Designing a minibinder against dihydropteroate synthase from Mahella

Target sequence (possibly one domain of the enzyme): MVSLTKSIDLAQAKELLKSVGVKSPLAIDIMAKKMIHLLIRLSDVPPMAANIIKQEMLAIGGDAAVSHGALDLSVDKTDVLIMGTYDQILKALPQIKLQPFGLKRICAEIEKALAADGLPPNKEDGTVDR

Starting binder sequence: PRKYARLMRREVQTLKEAGFTGEEIQRIFKKMLAAYRADGATEEELEDLRLSFDDAFEEVILN

Folding the sequences together gives this model.
């Protein structure tokens, strides 16, 4: 089971940007994704998958907490607490899902949880980095 | 550039920050390598992992 915790929603982020004087809808979309900080908790993740999630989040400027026993591979499962902006998570997911240890399925679960909270993944059909 | 170079550098750094000794980090890497092999990593990928780890260990732990 995946659960989501956030401190600000997308609509609030866009209104803040407008209040500063940002006018371009494209600029608003790009910047708003950098304003939504997410805490994504995963349960019972295999430690190799958990460690890869952590390293890929670190690479993009976020992080993920894993148990100490996951780091030294002394446990079979760990919870994972991913921390990063919506923008960081959207950029990390394509890299994470290419990795072994069941990460494609885990990434699909994360994308489903994001979409359910009104934070859909990037479109594959022509959406480019903004 | 090796496929696992960045991954191994960050992994070794993470283990150092968590307080593991160089000897412990080497043992953890052996477990990691076994996990990659069990999951079907090719011999080319395993060699890349070994070389990437050796470079990361030298850079992060030995320096």
């Amino acid at each position: 089971m995946v659960s989501l915790t956030k401190s600000i929603d997308l609509a609030q982020a866009k209104e803040l940007l407008k209040s500063v004087g940002v006018k371009s809808p494209l600029a608003i979309d790009i910047m708003a994704k950098k304003m939504i900080h997410l805490l994504i908790r995963l349960s019972d993740v295999p430690p190799m998958a958990a460690n890869i999630i952590k390293q890929e989040m670190l690479a993009i400027g976020g992080d993920a907490a894993v148990s100490h026993g996951a780091l030294d591979l002394s446990v079979d499962k760990t919870d994972v607490l991913i921390m990063g902006t919506y923008d960081q998570i959207l950029k990390a997911l394509p890299q994470i899902k290419l990795q072994p240890f069941g990460l494609k399925r885990i990434c699909a679960e994360i994308e489903k949880a994001l979409a359910a909270d009104g934070l859909p993944p990037n479109k594959e059909d022509g959406t480019v980095d903004r | 550039p090796r496929k696992y170079a960045r991954l191994m550098r960050r992994e070794v750094q993470t283990l150092k920050e968590a307080g593991f000794t160089g000897e412990e980090i080497q043992r953890i890497f052996k477990k990691m390598l076994a996990a990659y092999r069990a999951d079907g990593a090719t011999e080319e990928e395993l060699e890349d992992l070994r070389l990437s780890f050796d470079d990361a260990f030298e850079e992060v732990i030995l320096n």

All structures and outcomes here are computed predictions, and no binding was measured.

1. The baseline, meaning the best design so far, is at first the starting binder. Its Tyr36, in helix 2, rests against the target's Met48 and Phe101. What does the mutation Tyr36Pro do?

Prediction: The modelled interface deteriorates sharply, and the binder can no longer be placed reliably. Proline lacks a backbone amide hydrogen, so it probably disrupts the helix as well as removing a large hydrophobic surface.

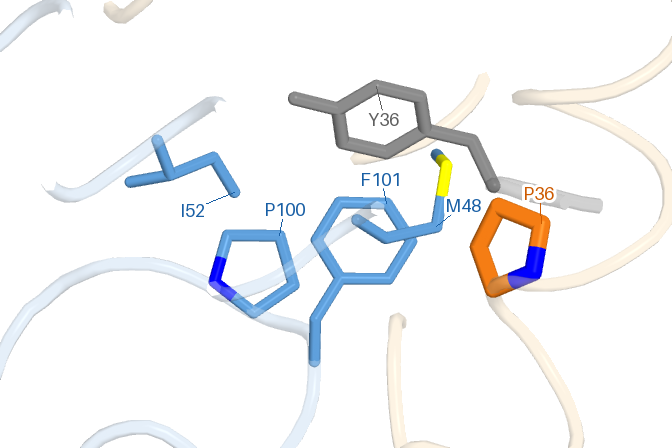
Tyr36Pro with target Met48, Ile52, Pro100 and Phe101; close-ups show the old side chain in gray, the new one in orange and target residues in blue. Dashes in these pictures mark polar contacts in a single prediction; the description keeps to bonds found in a majority of the models.

2. Phe20, in the loop between the binder's helices, contacts the target's His68, Leu71 and Asp72. How does Phe20Val fare?

Prediction: It is predicted to be very harmful, leaving no dependable bound arrangement. Valine is hydrophobic too, but probably too short to span the patch the ring covers.

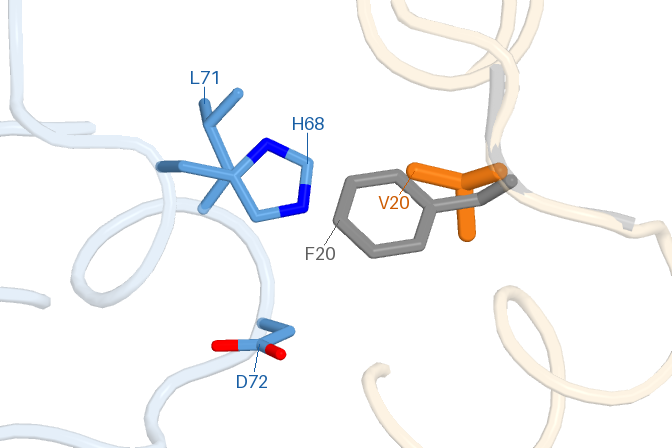
Phe20Val, overlaid on the baseline's pose, with target His68, Leu71 and Asp72.

3. What happens when Tyr36Leu replaces the binder's ring beside target Met48 and Phe101 with an aliphatic side chain?

Prediction: Predicted binding is essentially unchanged, and the baseline keeps tyrosine. Leucine reaches the same target residues, which suggests that a hydrophobic, helix-friendly side chain can do this job without being aromatic.

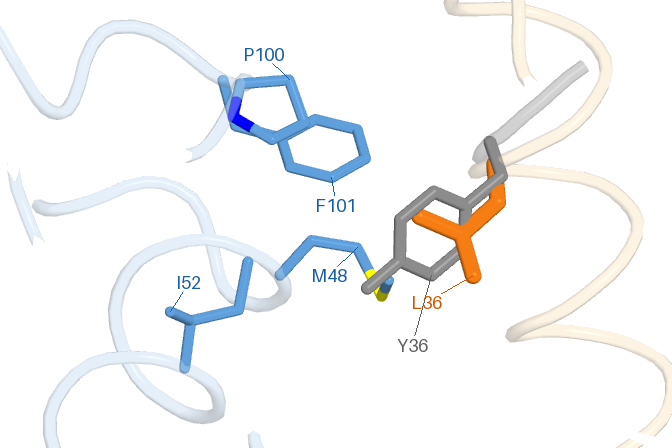
Tyr36Leu with target Met48, Ile52, Pro100 and Phe101.

4. Asp39, in the binder's helix 2, lies against the target's Phe101. What is the effect of Asp39Glu?

Prediction: The mutation is predicted to be harmless, but brings no gain and is not kept. Glutamate retains both the charge and the contact with Phe101, so there seems to be room for its extra methylene.

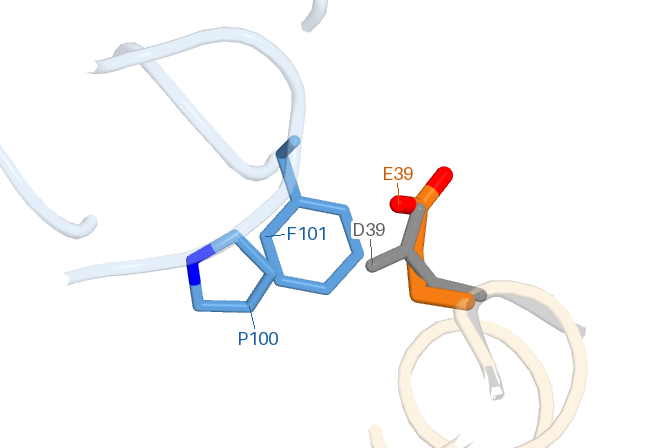
Asp39Glu with target Pro100 and Phe101.

5. Leu15, in the binder's helix 1, touches the target's Leu71. How does the interface respond to Leu15Trp?

Prediction: The modelled interface holds about steady, and leucine stays. Tryptophan hydrogen-bonds to the backbone of Leu71 in place of the hydrophobic contact. Elsewhere, binder Glu11 settles against target Gln55, while binder Met32 loses target Leu73. The gains and losses plausibly cancel.

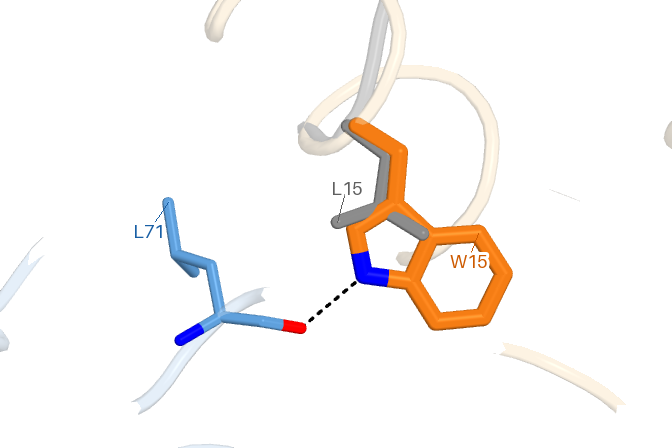
Leu15Trp with target Leu71.

6. What follows from Phe20Gln, which puts a polar side chain where the binder's ring meets target His68, Leu71 and Asp72?

Prediction: It is predicted to weaken binding. Glutamine only grazes His68 and Asp72, and no longer reaches Leu71. Taken with valine, this suggests that the site favors a broad nonpolar face.

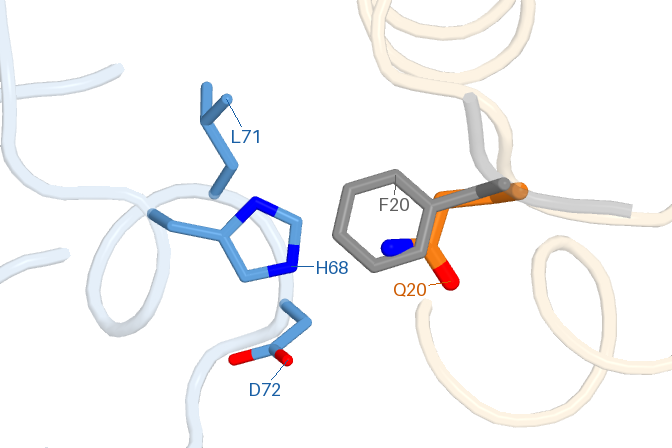
Phe20Gln with target His68, Leu71 and Asp72.

7. Ala35, in the binder's helix 2, sits against the target's Met48. What does Ala35Lys do?

Prediction: Predicted binding is reduced, although lysine keeps Met48 and also reaches target Phe101. The contacts alone do not explain this. One possibility is the cost of placing a charge among hydrophobic side chains.

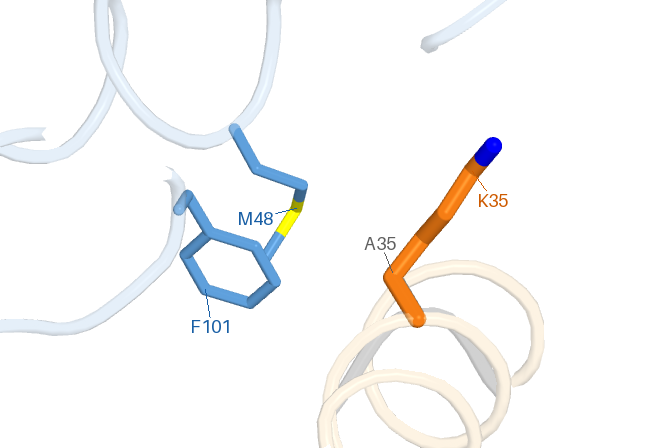
Ala35Lys with target Met48 and Phe101.

8. How does Leu15Phe, at the binder's contact with target Leu71, compare with the baseline?

Prediction: The modelled interface deteriorates. Phenylalanine makes only glancing contact with Leu71, and binder Glu11 now leans on target Gln55 without hydrogen-bonding to it. Size alone is an unlikely cause, since the larger tryptophan is tolerated. Phenylalanine may lose leucine's fit while lacking tryptophan's compensating hydrogen bond.

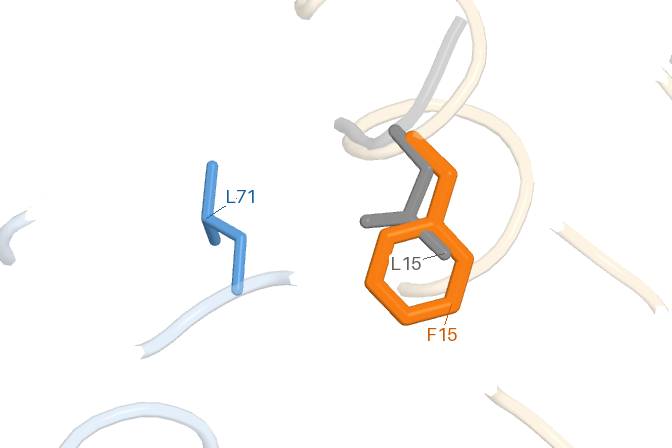
Leu15Phe with target Leu71.

9. Tyr36Phe removes the hydroxyl from the binder's ring next to target Met48 and Phe101. What is the result?

Prediction: It is predicted to be harmless, and the baseline stands. Phenylalanine keeps those contacts and adds target Pro100, with no clear benefit. The hydroxyl appears dispensable, as the leucine design also implies.

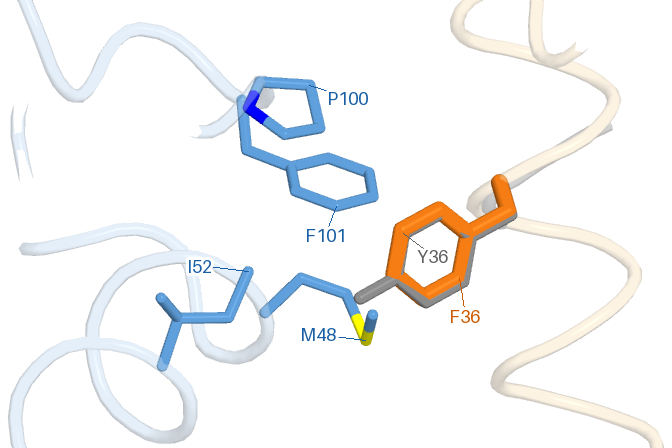
Tyr36Phe with target Met48, Ile52, Pro100 and Phe101.

10. Lys31, in the binder's helix 2, hydrogen-bonds to the backbone of target Asp72 and lies along target Leu73. What does Lys31Gly do?

Prediction: Predicted binding is greatly reduced, and the bound position becomes uncertain. Glycine can make neither side-chain interaction and also tends to destabilize helices. This design cannot separate those causes.

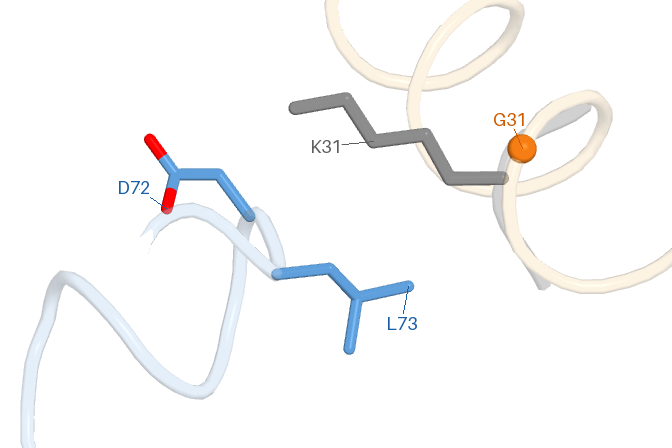
Lys31Gly, overlaid on the baseline's pose, with target Asp72 and Leu73.

11. Leu7, in the binder's helix 1, touches the target's Gln55. What is the effect of Leu7Phe?

Prediction: The modelled interface improves, and this design becomes the baseline. Phenylalanine keeps Gln55 and extends to target Ile52. The larger ring probably covers hydrophobic surface on the target's helix that leucine leaves exposed.

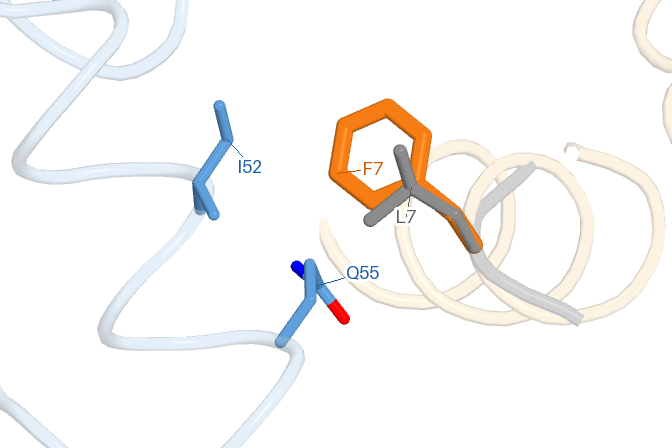
Leu7Phe with target Ile52 and Gln55.

12. Met32, in the binder's helix 2, bridges the target's Met48 and Leu73. How does Met32Phe fare?

Prediction: Predicted binding is about the same, so methionine stays. The ring contacts Met48 but lets go of Leu73. The tolerated tryptophan design loses that contact too, so it may contribute little.

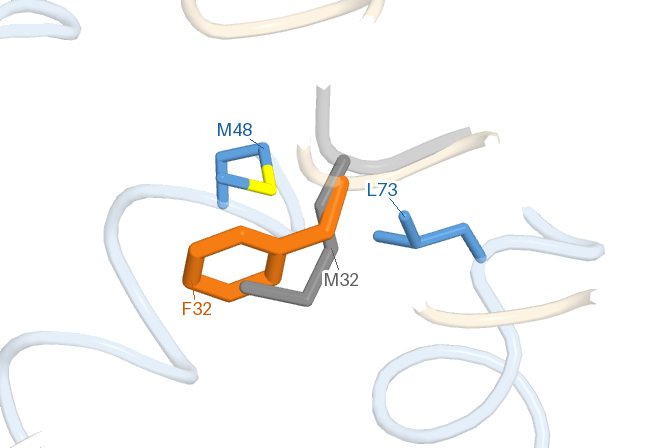
Met32Phe with target Met48 and Leu73.

13. Binder Asp39 still rests on target Phe101. What does Asp39Glu do now that the baseline carries Phe7?

Prediction: Again it is predicted to be harmless, and aspartate is retained. Glutamate touches Phe101 as before, suggesting that either length of acidic side chain fits.

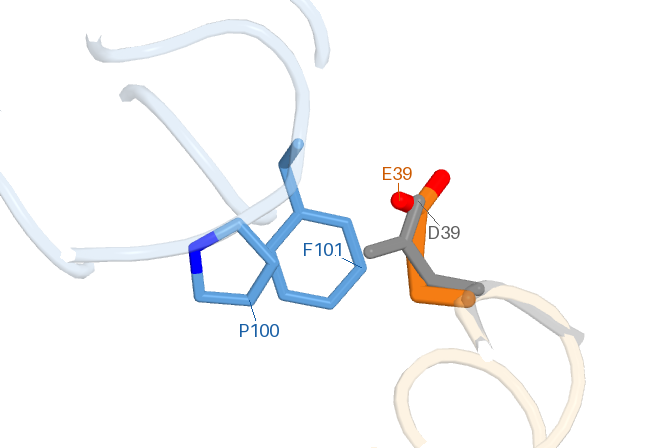
Asp39Glu in the Phe7 binder, with target Pro100 and Phe101.

14. Glu11, in the binder's helix 1, hydrogen-bonds to the target's Gln55. What happens with Glu11Gln?

Prediction: It is predicted to strengthen binding, and joins Phe7 in the baseline. Glutamine keeps the bond to Gln55 and both touches and hydrogen-bonds to target Asn51. Elsewhere, binder Phe7 reaches target Met48, binder Ala35 leaves it, and binder Asp39 hydrogen-bonds to the backbone of target Phe101. A neutral amide can donate as well as accept hydrogen bonds and is easier to bury than a carboxylate, which likely suits the target's amides.

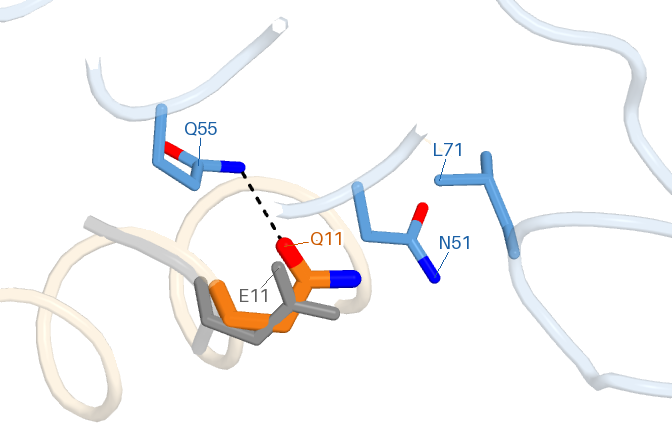
Glu11Gln with target Asn51, Gln55 and Leu71.

15. In this baseline, binder Tyr36 contacts target Met48, Pro100 and Phe101. What does Tyr36Ile do?

Prediction: The modelled interface deteriorates markedly. Isoleucine keeps Met48 and Phe101 but misses Pro100. Binder Phe7 loses target Met48, binder Gln11 loses its hydrogen bond to target Asn51, and binder Ala35 loses its contact with Phe101, although binder Arg10 gains a hydrogen bond to the backbone of target Gln55. Leucine also misses Pro100 yet is tolerated, albeit on an earlier baseline, so shape may be the cause. Isoleucine branches next to the backbone and could shift how the helix sits.

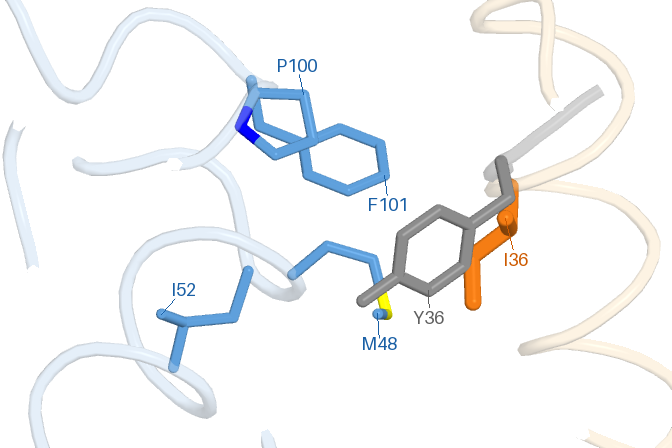
Tyr36Ile with target Met48, Ile52, Pro100 and Phe101.

16. Arg10, in the binder's helix 1, lies across the target's Gln55 and Ala59. What is the effect of Arg10Thr?

Prediction: Predicted binding is essentially unchanged, and arginine stays. Threonine gives up Ala59 but hydrogen-bonds to Gln55. Binder Gln11 also presses closer to Gln55, and binder Thr14 reaches target Leu71. These gains may offset the loss, and a positive charge does not appear necessary here.

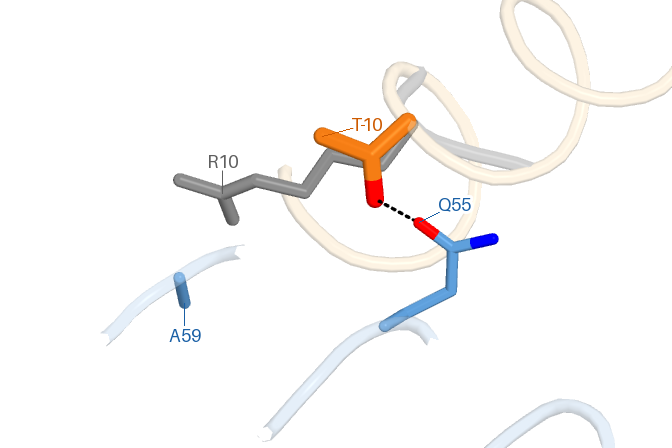
Arg10Thr with target Gln55 and Ala59.

The best design overall comes from design 14 and carries Leu7Phe and Glu11Gln. It is predicted to bind far better than the starting binder, with a confidently modelled interface.

Final binder sequence: PRKYARFMRRQVQTLKEAGFTGEEIQRIFKKMLAAYRADGATEEELEDLRLSFDDAFEEVILN

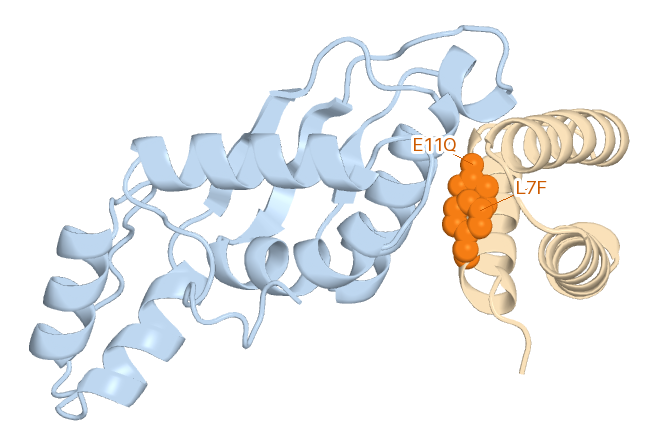
The final complex, with the target in pale blue, the binder in pale orange and the side chains that differ from the start as orange spheres.

Along the binder's helix 1, the predictions favor an aromatic ring at position 7, covering target Met48, Ile52 and Gln55, and a neutral amide at position 11, hydrogen-bonding to target Asn51 and Gln55. Binder Thr14 also bonds to Gln55, though it is never varied. Position 10 accepts arginine or threonine. Position 15, facing target Leu71, accepts leucine or tryptophan but fares worse with phenylalanine.

In the binder's loop and helix 2, the predictions favor keeping Phe20 over target His68, Leu71 and Asp72, and Lys31 against the Asp72 backbone and Leu73. The target's hydrophobic patch around Met48 and Phe101 suits methionine or phenylalanine at binder position 32, alanine at 35, and tyrosine, phenylalanine or leucine at 36, with either acidic residue at 39. The predictions argue against a smaller or polar residue at 20, glycine at 31, lysine at 35, and proline or isoleucine at 36.